Designing a nanobody against a Megasphaera DUF1492 protein

The target is a DUF1492 domain-containing protein from Megasphaera, possibly just one domain of it. The site is a mostly helical surface where acidic and basic side chains mingle with a few hydrophobic ones. The binder is a nanobody of 112 residues, numbered sequentially along its chain rather than by an antibody scheme.

Target sequence: MTATEYLESIRRLDVRLRMKEKERACVEQDICSIQAIDYSKDHVSGTHTADIADKITRLDDIIAEIEREWDELINRRAAARRLIRTMPDGIGQELLIAVYVRARDIHEVADDMHVSRSQFYRMRMAAIQEFAPYYHKLGQIGTP

Starting nanobody: EVQLVESGGGLVQAGGSLRLSCVASGILISRYVMAWYRQPPGNERDWVATIAIRKTYYADSVKGRFTVSRDNAKNTLYLQMNSLEPEDTATYYCWDRVNDIWGQGTLVTVSS

Computed backbone of the complex, before any changes:
């Protein structure tokens, strides 16, 4: 696994986890809406109870997935922080912590550094290249 | 409309305790992944603690000293902070991760 793949996998996990959290909120909202319809007596009789039971089961599954992925995300961010901290202090280390450990919005980080988006992307590339030897020395998992 | 309002901050001596509150409106706090962040003077916001549906998670710097919890009847998120250190001085924010809503923050100052 390259240093780039290692760091980006943490961001992808956070993105997927946030999407699951949004999905869970939507499923719960659907359950509430179905329950409200029961008061109206306007809906067609049928399988509404089975539909609610299916949605509750899905809600429980999503919750379990979210909590498992939170465990993984916390552990991966902690490990990444330790590896990045083995780099010399400097702007590259600070950039990688902000983006990959603290998961800050890239535009906010660029603004705080007073650089353009294109300059920021070049700095990130340089920071990852700076990180790569320390990742390979201390954190490398043998072959992919 | 979702709103989050923090309170409970103040000045405390090192070794002391505070409990922060975050009162929510427009959502049921029990249904969302909620978090506490803090922003030390002159620094960026940093993660403190998260309460998922059933589990809690803490930054290494606060483990064993801070406890996140909620009271669903009051729709309120809490952060119990014990054994406070000067490094804990910051403005503390609660955050609704799904809706990306922040409170206005409450200042905690820990004197040595």
């Amino acid at each position: 696994m390259t240093a780039t793949e290692y760091l980006e996998s943490i961001r992808r996990l956070d993105v997927r986890l946030r999407m699951k959290e949004k999905e869970r909120a939507c499923v719960e909202q659907d359950i509430c809406s179905i329950q409200a319809i029961d008061y109206s007596k306007d809906h067609v009789s049928g399988t509404h109870t089975a539909d609610i039971a299916d949605k509750i089961t899905r809600l429980d599954d999503i919750i379990a997935e979210i909590e498992r992925e939170w465990d993984e995300l916390i552990n991966r961010r902690a490990a990444a922080r330790r590896l990045i901290r083995t780099m010399p202090d400097g702007i590259g280390q600070e950039l990688l912590i902000a983006v990959y450990v603290r998961a800050r919005d890239i535009h906010e980080v660029a603004d705080d550094m007073h650089v353009s988006r294109s300059q920021f992307y070049r700095m990130r590339m340089a920071a990852i290249q700076e990180f790569a030897p320390y990742y390979h020395k201390l954190g490398q998992i043998g072959t992919p | 409309e979702v709103q989050l309002v923090e309170s409970g901050g103040g000045l405390v001596q090192a070794g002391g305790s505070l409990r922060l509150s975050c009162v929510a409106s427009g959502i049921l706090i029990s249904r969302y992944v909620m978090a506490w962040y803090r922003q030390p003077p002159g620094n960026e916001r940093d993660w403190v603690a998260t309460i998922a549906i059933r589990k809690t998670y803490y930054a290494d710097s606060v483990k064993g000293r801070f406890t996140v919890s909620r009271d669903n009847a009051k729709n309120t998120l809490y952060l119990q902070m014990n054994s406070l250190e000067p490094e804990d001085t910051a403005t503390y924010y609660c955050w609704d991760r799904v809706n990306d809503i922040w409170g206005q923050g409450t200042l905690v100052t820990v004197s040595s």

Every structure here, and every gain, loss or lack of change, is a computational estimate, not a measurement.

At the start, the nanobody's CDR1 lies by target Glu21, Arg24, Ala25 and Glu28. CDR2 follows the helix carrying target Ile63, Glu67, Trp70, Asp71 and Ile74, while CDR3 reaches target Asp14, Arg18, Glu21, Lys22 and Trp70. Framework residues meet target Ile74, Arg102 and Arg104. Each candidate is made from the parent, the best design so far, and compared with it. All edits are in the nanobody.

Q: What happens with Val33→Phe/Ile53→Arg, in CDR1 and CDR2?

A: The pair is predicted to be harmful, and the parent stays. Val33 rests against target Glu21 and Trp70, whereas the larger Phe lies against target Ile66 and Glu67. Arg53 keeps the contact Ile made with target Ile63 and forms a salt bridge with target Asp60, but leaves target Arg24. Binder Tyr32 and Trp95 also lose contacts. The ring may be too bulky for the valine's place, though either edit could be responsible.

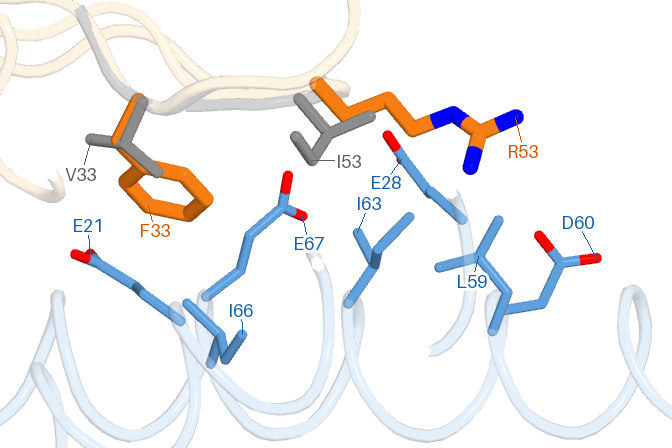
Val33→Phe and Ile53→Arg near target Glu21, Asp60, Ile63, Ile66 and Glu67, with old side chains gray, new ones orange and target residues blue. Here and below, any dashes link polar atoms that lie close in one sampled model; only those that persist from model to model count as bonds in the text.

Q: How does Arg31→Gln/Arg97→Asp, in CDR1 and CDR3, fare?

A: This candidate is far less likely to bind, by the model, and is dropped. In the parent, Arg31 pairs with target Glu28, and Arg97 pairs with target Asp14 and Glu21 while leaning on Arg18 and Trp70. The variant cannot be placed reliably, so its contacts are unknown. An aspartate facing those acids would plausibly be repelled, but the two edits are not separated.

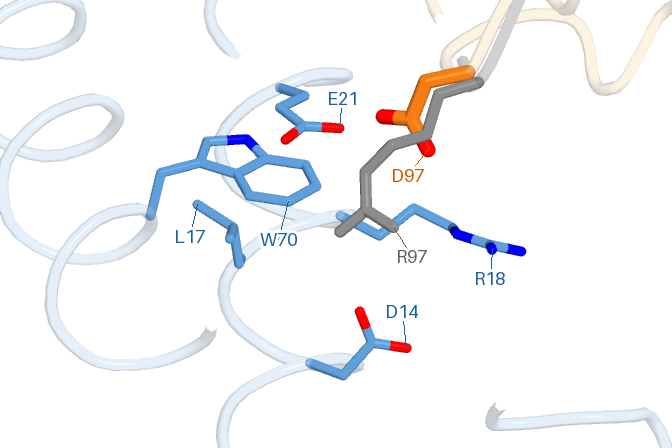
Arg97→Asp laid onto the parent's pose, near target Asp14, Arg18, Glu21 and Trp70.

Q: What does Lys55→His do in CDR2?

A: It is predicted to be very harmful, so Lys55 remains. The lysine lies along target Glu67 and forms a salt bridge with target Asp71. Histidine, shorter and mostly uncharged, keeps only the Glu67 contact. The salt bridges from binder Arg54 to target Glu67 and from binder Asp46 to target Arg102 vanish too. A likely reading is that this parent depends on Lys55 as its only positive partner for Asp71.

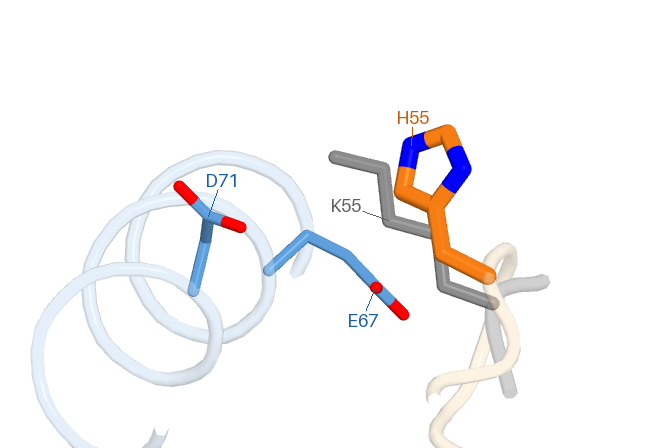
Lys55→His beside target Glu67 and Asp71.

Q: What about Tyr32→Asp/Lys55→Leu, in CDR1 and CDR2?

A: By the model, binding becomes far less likely, and the parent is unchanged. Tyr32 had rested on target Ala25, and Lys55 had paired with target Asp71. No dependable arrangement emerges for the variant. Leucine cannot supply that charge, and Asp32 adds an acid to a loop near target Glu21 and Glu28. Either or both could matter.

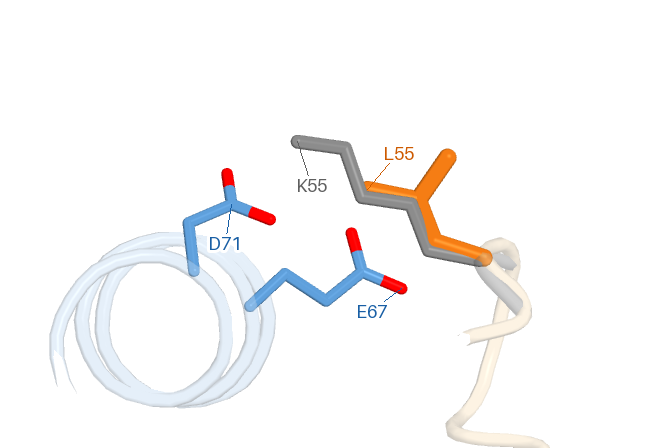
Lys55→Leu laid onto the parent's pose, beside target Glu67 and Asp71.

Q: What follows from Thr50→Leu/Arg54→Ser, both in CDR2?

A: The pair is predicted to be helpful and becomes the parent. Leu50 meets target Trp70 as threonine did, but offers the ring a larger, wholly nonpolar surface. Ser54 trades the arginine's salt bridge with target Glu67 for hydrogen bonds to it from both backbone and side chain. Binder Arg97 gains a backbone hydrogen bond to target Arg18, while binder Trp95 draws away from that residue. Better cover for Trp70 and a closer approach to Glu67 are both plausible causes.

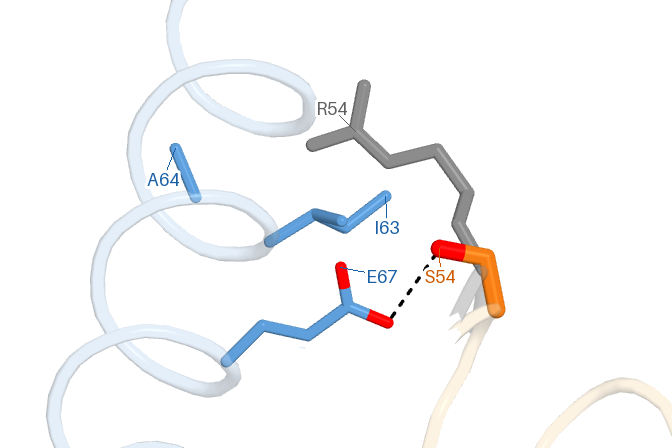
Arg54→Ser near target Ile63, Ala64 and Glu67.

Q: At the same CDR2 position, what does Leu50→Arg do?

A: The model finds it very harmful, and Leu50 is kept. Leucine sits against target Trp70, whereas with arginine the complex has no trustworthy placement. Target Ile74 and Arg77 are close by, so a long, positive side chain probably suffers from crowding, partial burial or repulsion where threonine and leucine both fit.

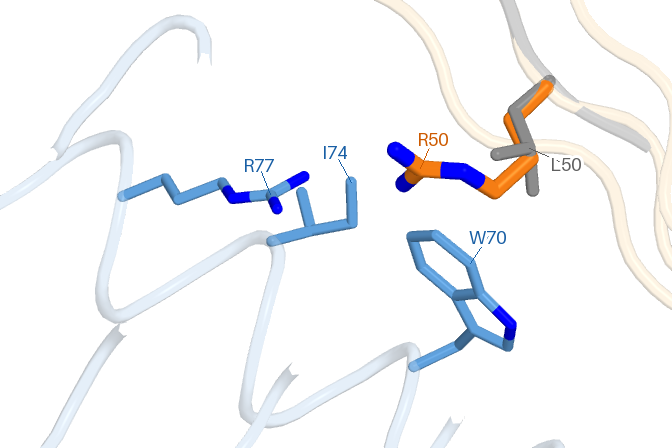
Leu50→Arg laid onto the parent's pose, near target Trp70, Ile74 and Arg77.

Q: How does Tyr57→Gly/Trp95→Tyr, in CDR2 and CDR3, compare?

A: It is less likely to bind, by the model, and is set aside. Tyr57 covers target Trp70, Asp71 and Ile74, and hydrogen-bonds to Asp71 and the backbone of target Glu67. Glycine merely grazes Ile74. Position 95 only brushes target Arg18 with either ring. Some contacts appear elsewhere, including binder Leu50 against Ile74, but binder Arg97 loses hydrogen bonds. Removing the side chain at 57 looks the likelier cause, though it is not tested alone.

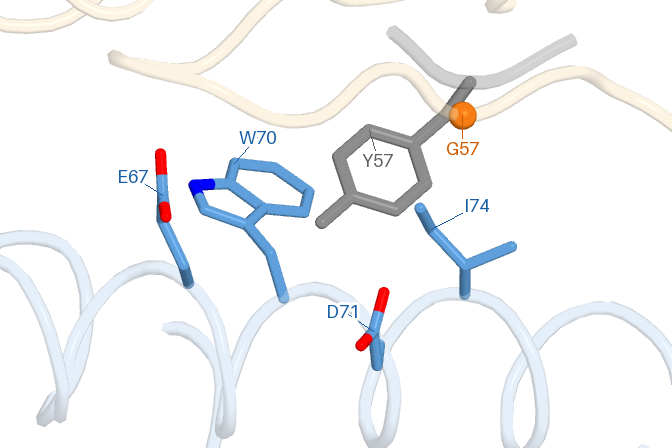
Tyr57→Gly near target Glu67, Trp70, Asp71 and Ile74.

Q: What is the effect of Tyr57→Met/Arg97→Ser, in the same two loops?

A: The pair is predicted to be very harmful and is not kept. The variant's position is too uncertain to read contacts from. Methionine lacks the hydroxyl that Tyr57 offers target Glu67 and Asp71. Serine is probably too short to span target Asp14, Glu21 and Trp70 as Arg97 does. Both positions are well connected in the parent, so the blame cannot be divided.

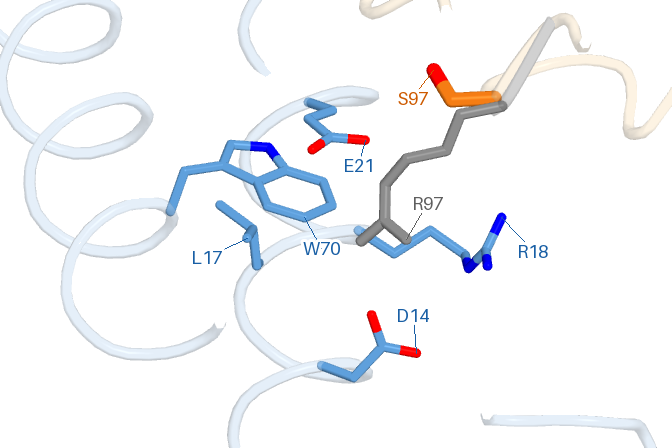
Arg97→Ser laid onto the parent's pose, near target Asp14, Arg18, Glu21 and Trp70.

Q: What comes of Tyr32→Asn/Tyr57→Arg, in CDR1 and CDR2?

A: This candidate is more likely to bind, by the model, and takes over as the parent. Position 32 only skims target Arg24, before and after. Arg57 gives up the tyrosine's contact with target Trp70, but keeps the one with Ile74 and the hydrogen bond to the Glu67 backbone. It also forms salt bridges with target Glu67 and Asp71. A long, positive side chain suits acids one helical turn apart, which suggests an explanation, although Asn32 may contribute.

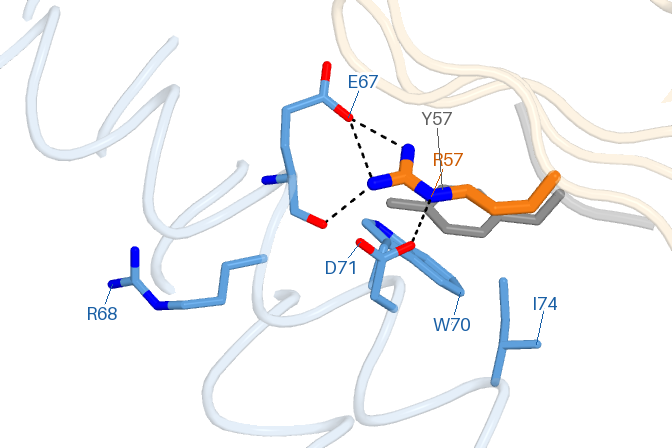
Tyr57→Arg near target Glu67, Trp70, Asp71 and Ile74.

Q: What does Arg31→Ser do in CDR1?

A: It is predicted to be harmless but brings no gain, so Arg31 stays. The arginine forms a salt bridge with target Glu28, yet also presses against the like-charged target Arg24. Serine makes only glancing contact with either. The lost attraction and the relieved repulsion may roughly cancel.

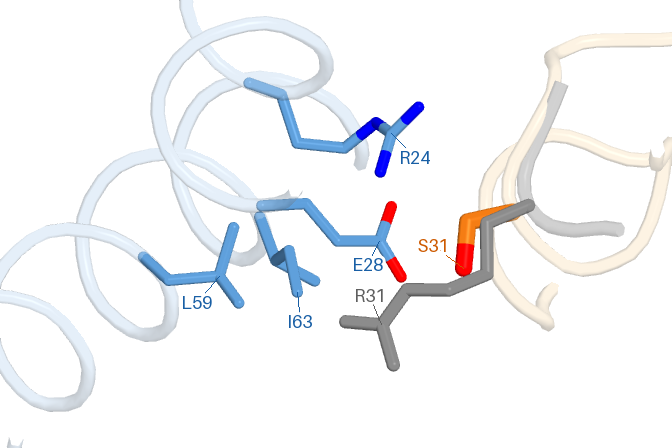
Arg31→Ser near target Arg24 and Glu28.

Q: And Val33→Ile/Ser54→Arg, in CDR1 and CDR2?

A: The model sees little difference, and the parent stands. Ile33 touches target Glu21 and Trp70 just as valine does. Arg54 loses the serine's side-chain hydrogen bond to target Glu67 but keeps the backbone one, meets target Ile63 and pairs with target Asp60. In the framework, binder Glu44 gains salt bridges while binder Asp46 loses its link to target Arg102. Since arginine can return at no net predicted cost, Leu50 may explain the earlier gain better than Ser54, though the surrounding sequence now differs.

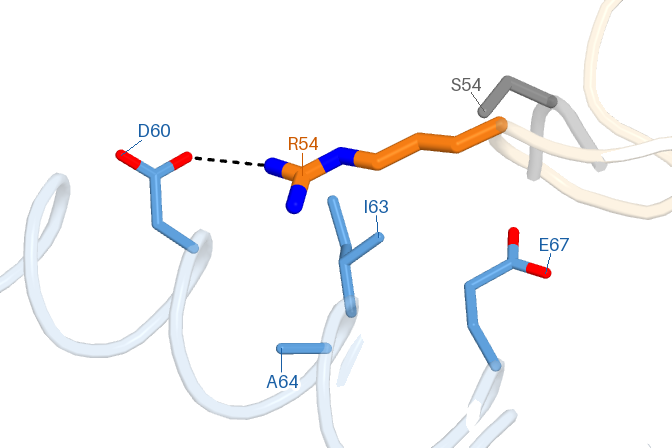
Ser54→Arg near target Asp60, Ile63 and Glu67.

Q: How does Arg97→His, in CDR3, turn out?

A: It is predicted to be harmless, with no clear benefit, and Arg97 is retained. Histidine replaces the salt bridges to target Asp14 and Glu21 with hydrogen bonds. It still lies against target Arg18, Glu21 and Trp70, adds Leu17, and avoids placing a full positive charge beside Arg18. The position seems to need a sizeable hydrogen-bond donor more than a charge, consistent with the poor predictions for the pairs containing Asp97 or Ser97.

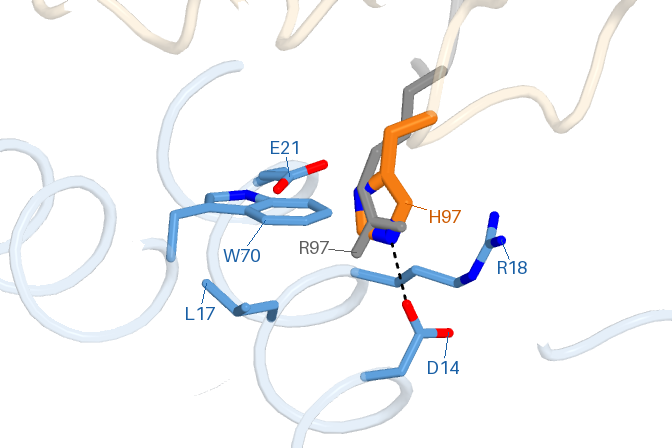
Arg97→His among target Asp14, Leu17, Arg18, Glu21 and Trp70.

Q: What happens with Lys55→His/Arg57→Phe, both in CDR2?

A: The candidate is less likely to bind, by the model, and is discarded. His55 keeps a backbone hydrogen bond to target Glu67 but loses the salt bridge to target Asp71. Phe57 lies against target Trp70, Asp71 and Ile74, without the arginine's salt bridges or hydrogen bond. Binder Asp46 also loses its links to target Arg81 and Arg102. Neither edited position now offers the acids a positive charge, and the added nonpolar contact apparently does not compensate.

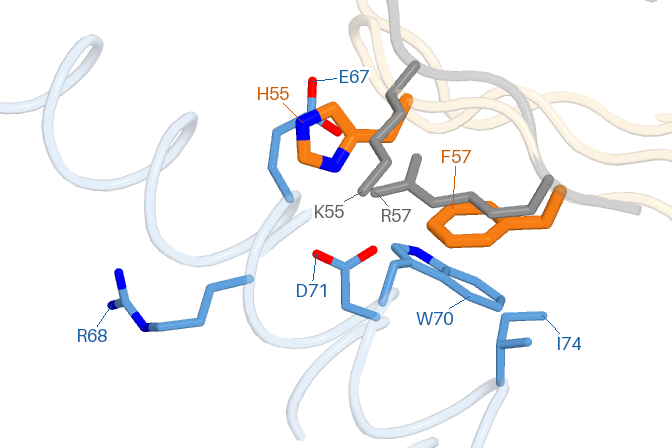
Lys55→His and Arg57→Phe near target Glu67, Trp70, Asp71 and Ile74.

Q: What about Val33→Ile/Lys55→Leu, in CDR1 and CDR2?

A: The pair is predicted to be harmless, and the parent carries on. Ile33 again preserves the contacts with target Glu21 and Trp70. Leu55 lies along target Glu67 and keeps the backbone hydrogen bond, but cannot pair with target Asp71. Binder Arg57 still does, although it loses its polar links to Glu67. This may explain the contrast with the earlier edits at 55, each of which left Asp71 without a positive partner.

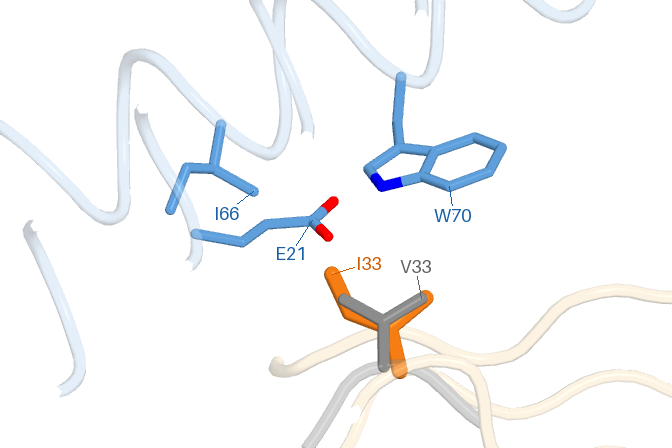
Val33→Ile near target Glu21, Ile66 and Trp70.

Q: What does Val98→Leu do in CDR3?

A: It is predicted to be helpful and is carried forward. In the parent, Val98 has no consistent contact with the target. The longer leucine reaches target Lys22, whose hydrocarbon stem offers a nonpolar surface despite its charged tip. Binder Ile53 also settles against target Glu67, while binder Ala52 leaves target Trp70. The extra reach is the simplest explanation for the gain.

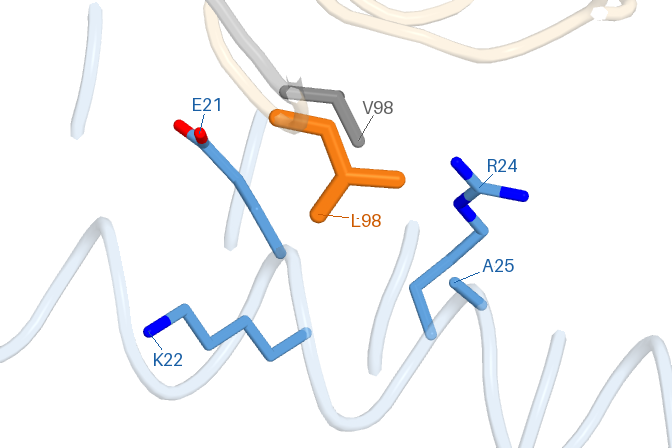
Val98→Leu near target Glu21, Lys22 and Ala25.

That candidate is the best overall, carrying Tyr32→Asn/Thr50→Leu/Arg54→Ser/Tyr57→Arg/Val98→Leu. By the model, it is far more likely to bind than the starting nanobody, and its interface is predicted with confidence.

Final nanobody: EVQLVESGGGLVQAGGSLRLSCVASGILISRNVMAWYRQPPGNERDWVALIAISKTRYADSVKGRFTVSRDNAKNTLYLQMNSLEPEDTATYYCWDRLNDIWGQGTLVTVSS

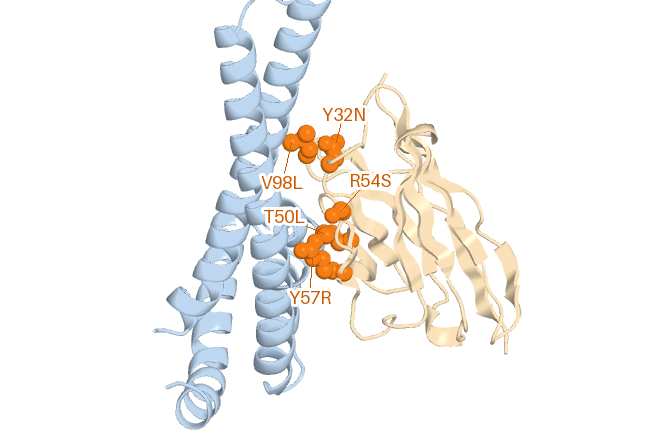
The final complex, with the target pale blue, the nanobody pale orange and side chains that differ from the start as orange spheres.

The predictions favor a binder whose CDR2 answers target Glu67 and Asp71 with positive charge and hydrogen bonds. Arg57 and Lys55 supply the charge, with the lysine apparently replaceable when Arg57 is present, and position 54 accepts serine or arginine. Around target Trp70 they favor moderate aliphatic side chains, leucine at 50 and valine or isoleucine at 33. In CDR3 they favor arginine or histidine at 97, facing target Asp14 and Glu21, and leucine at 98, reaching target Lys22. Position 31 is more forgiving, and the framework acids at 44 and 46 change their contacts readily.

The predictions argue against arginine at 50 and against leaving target Asp71 without a positive partner. On the weaker evidence of paired edits, they also disfavor a bulky ring at 33, glycine or a purely nonpolar side chain at 57, and a short or acidic one at 97.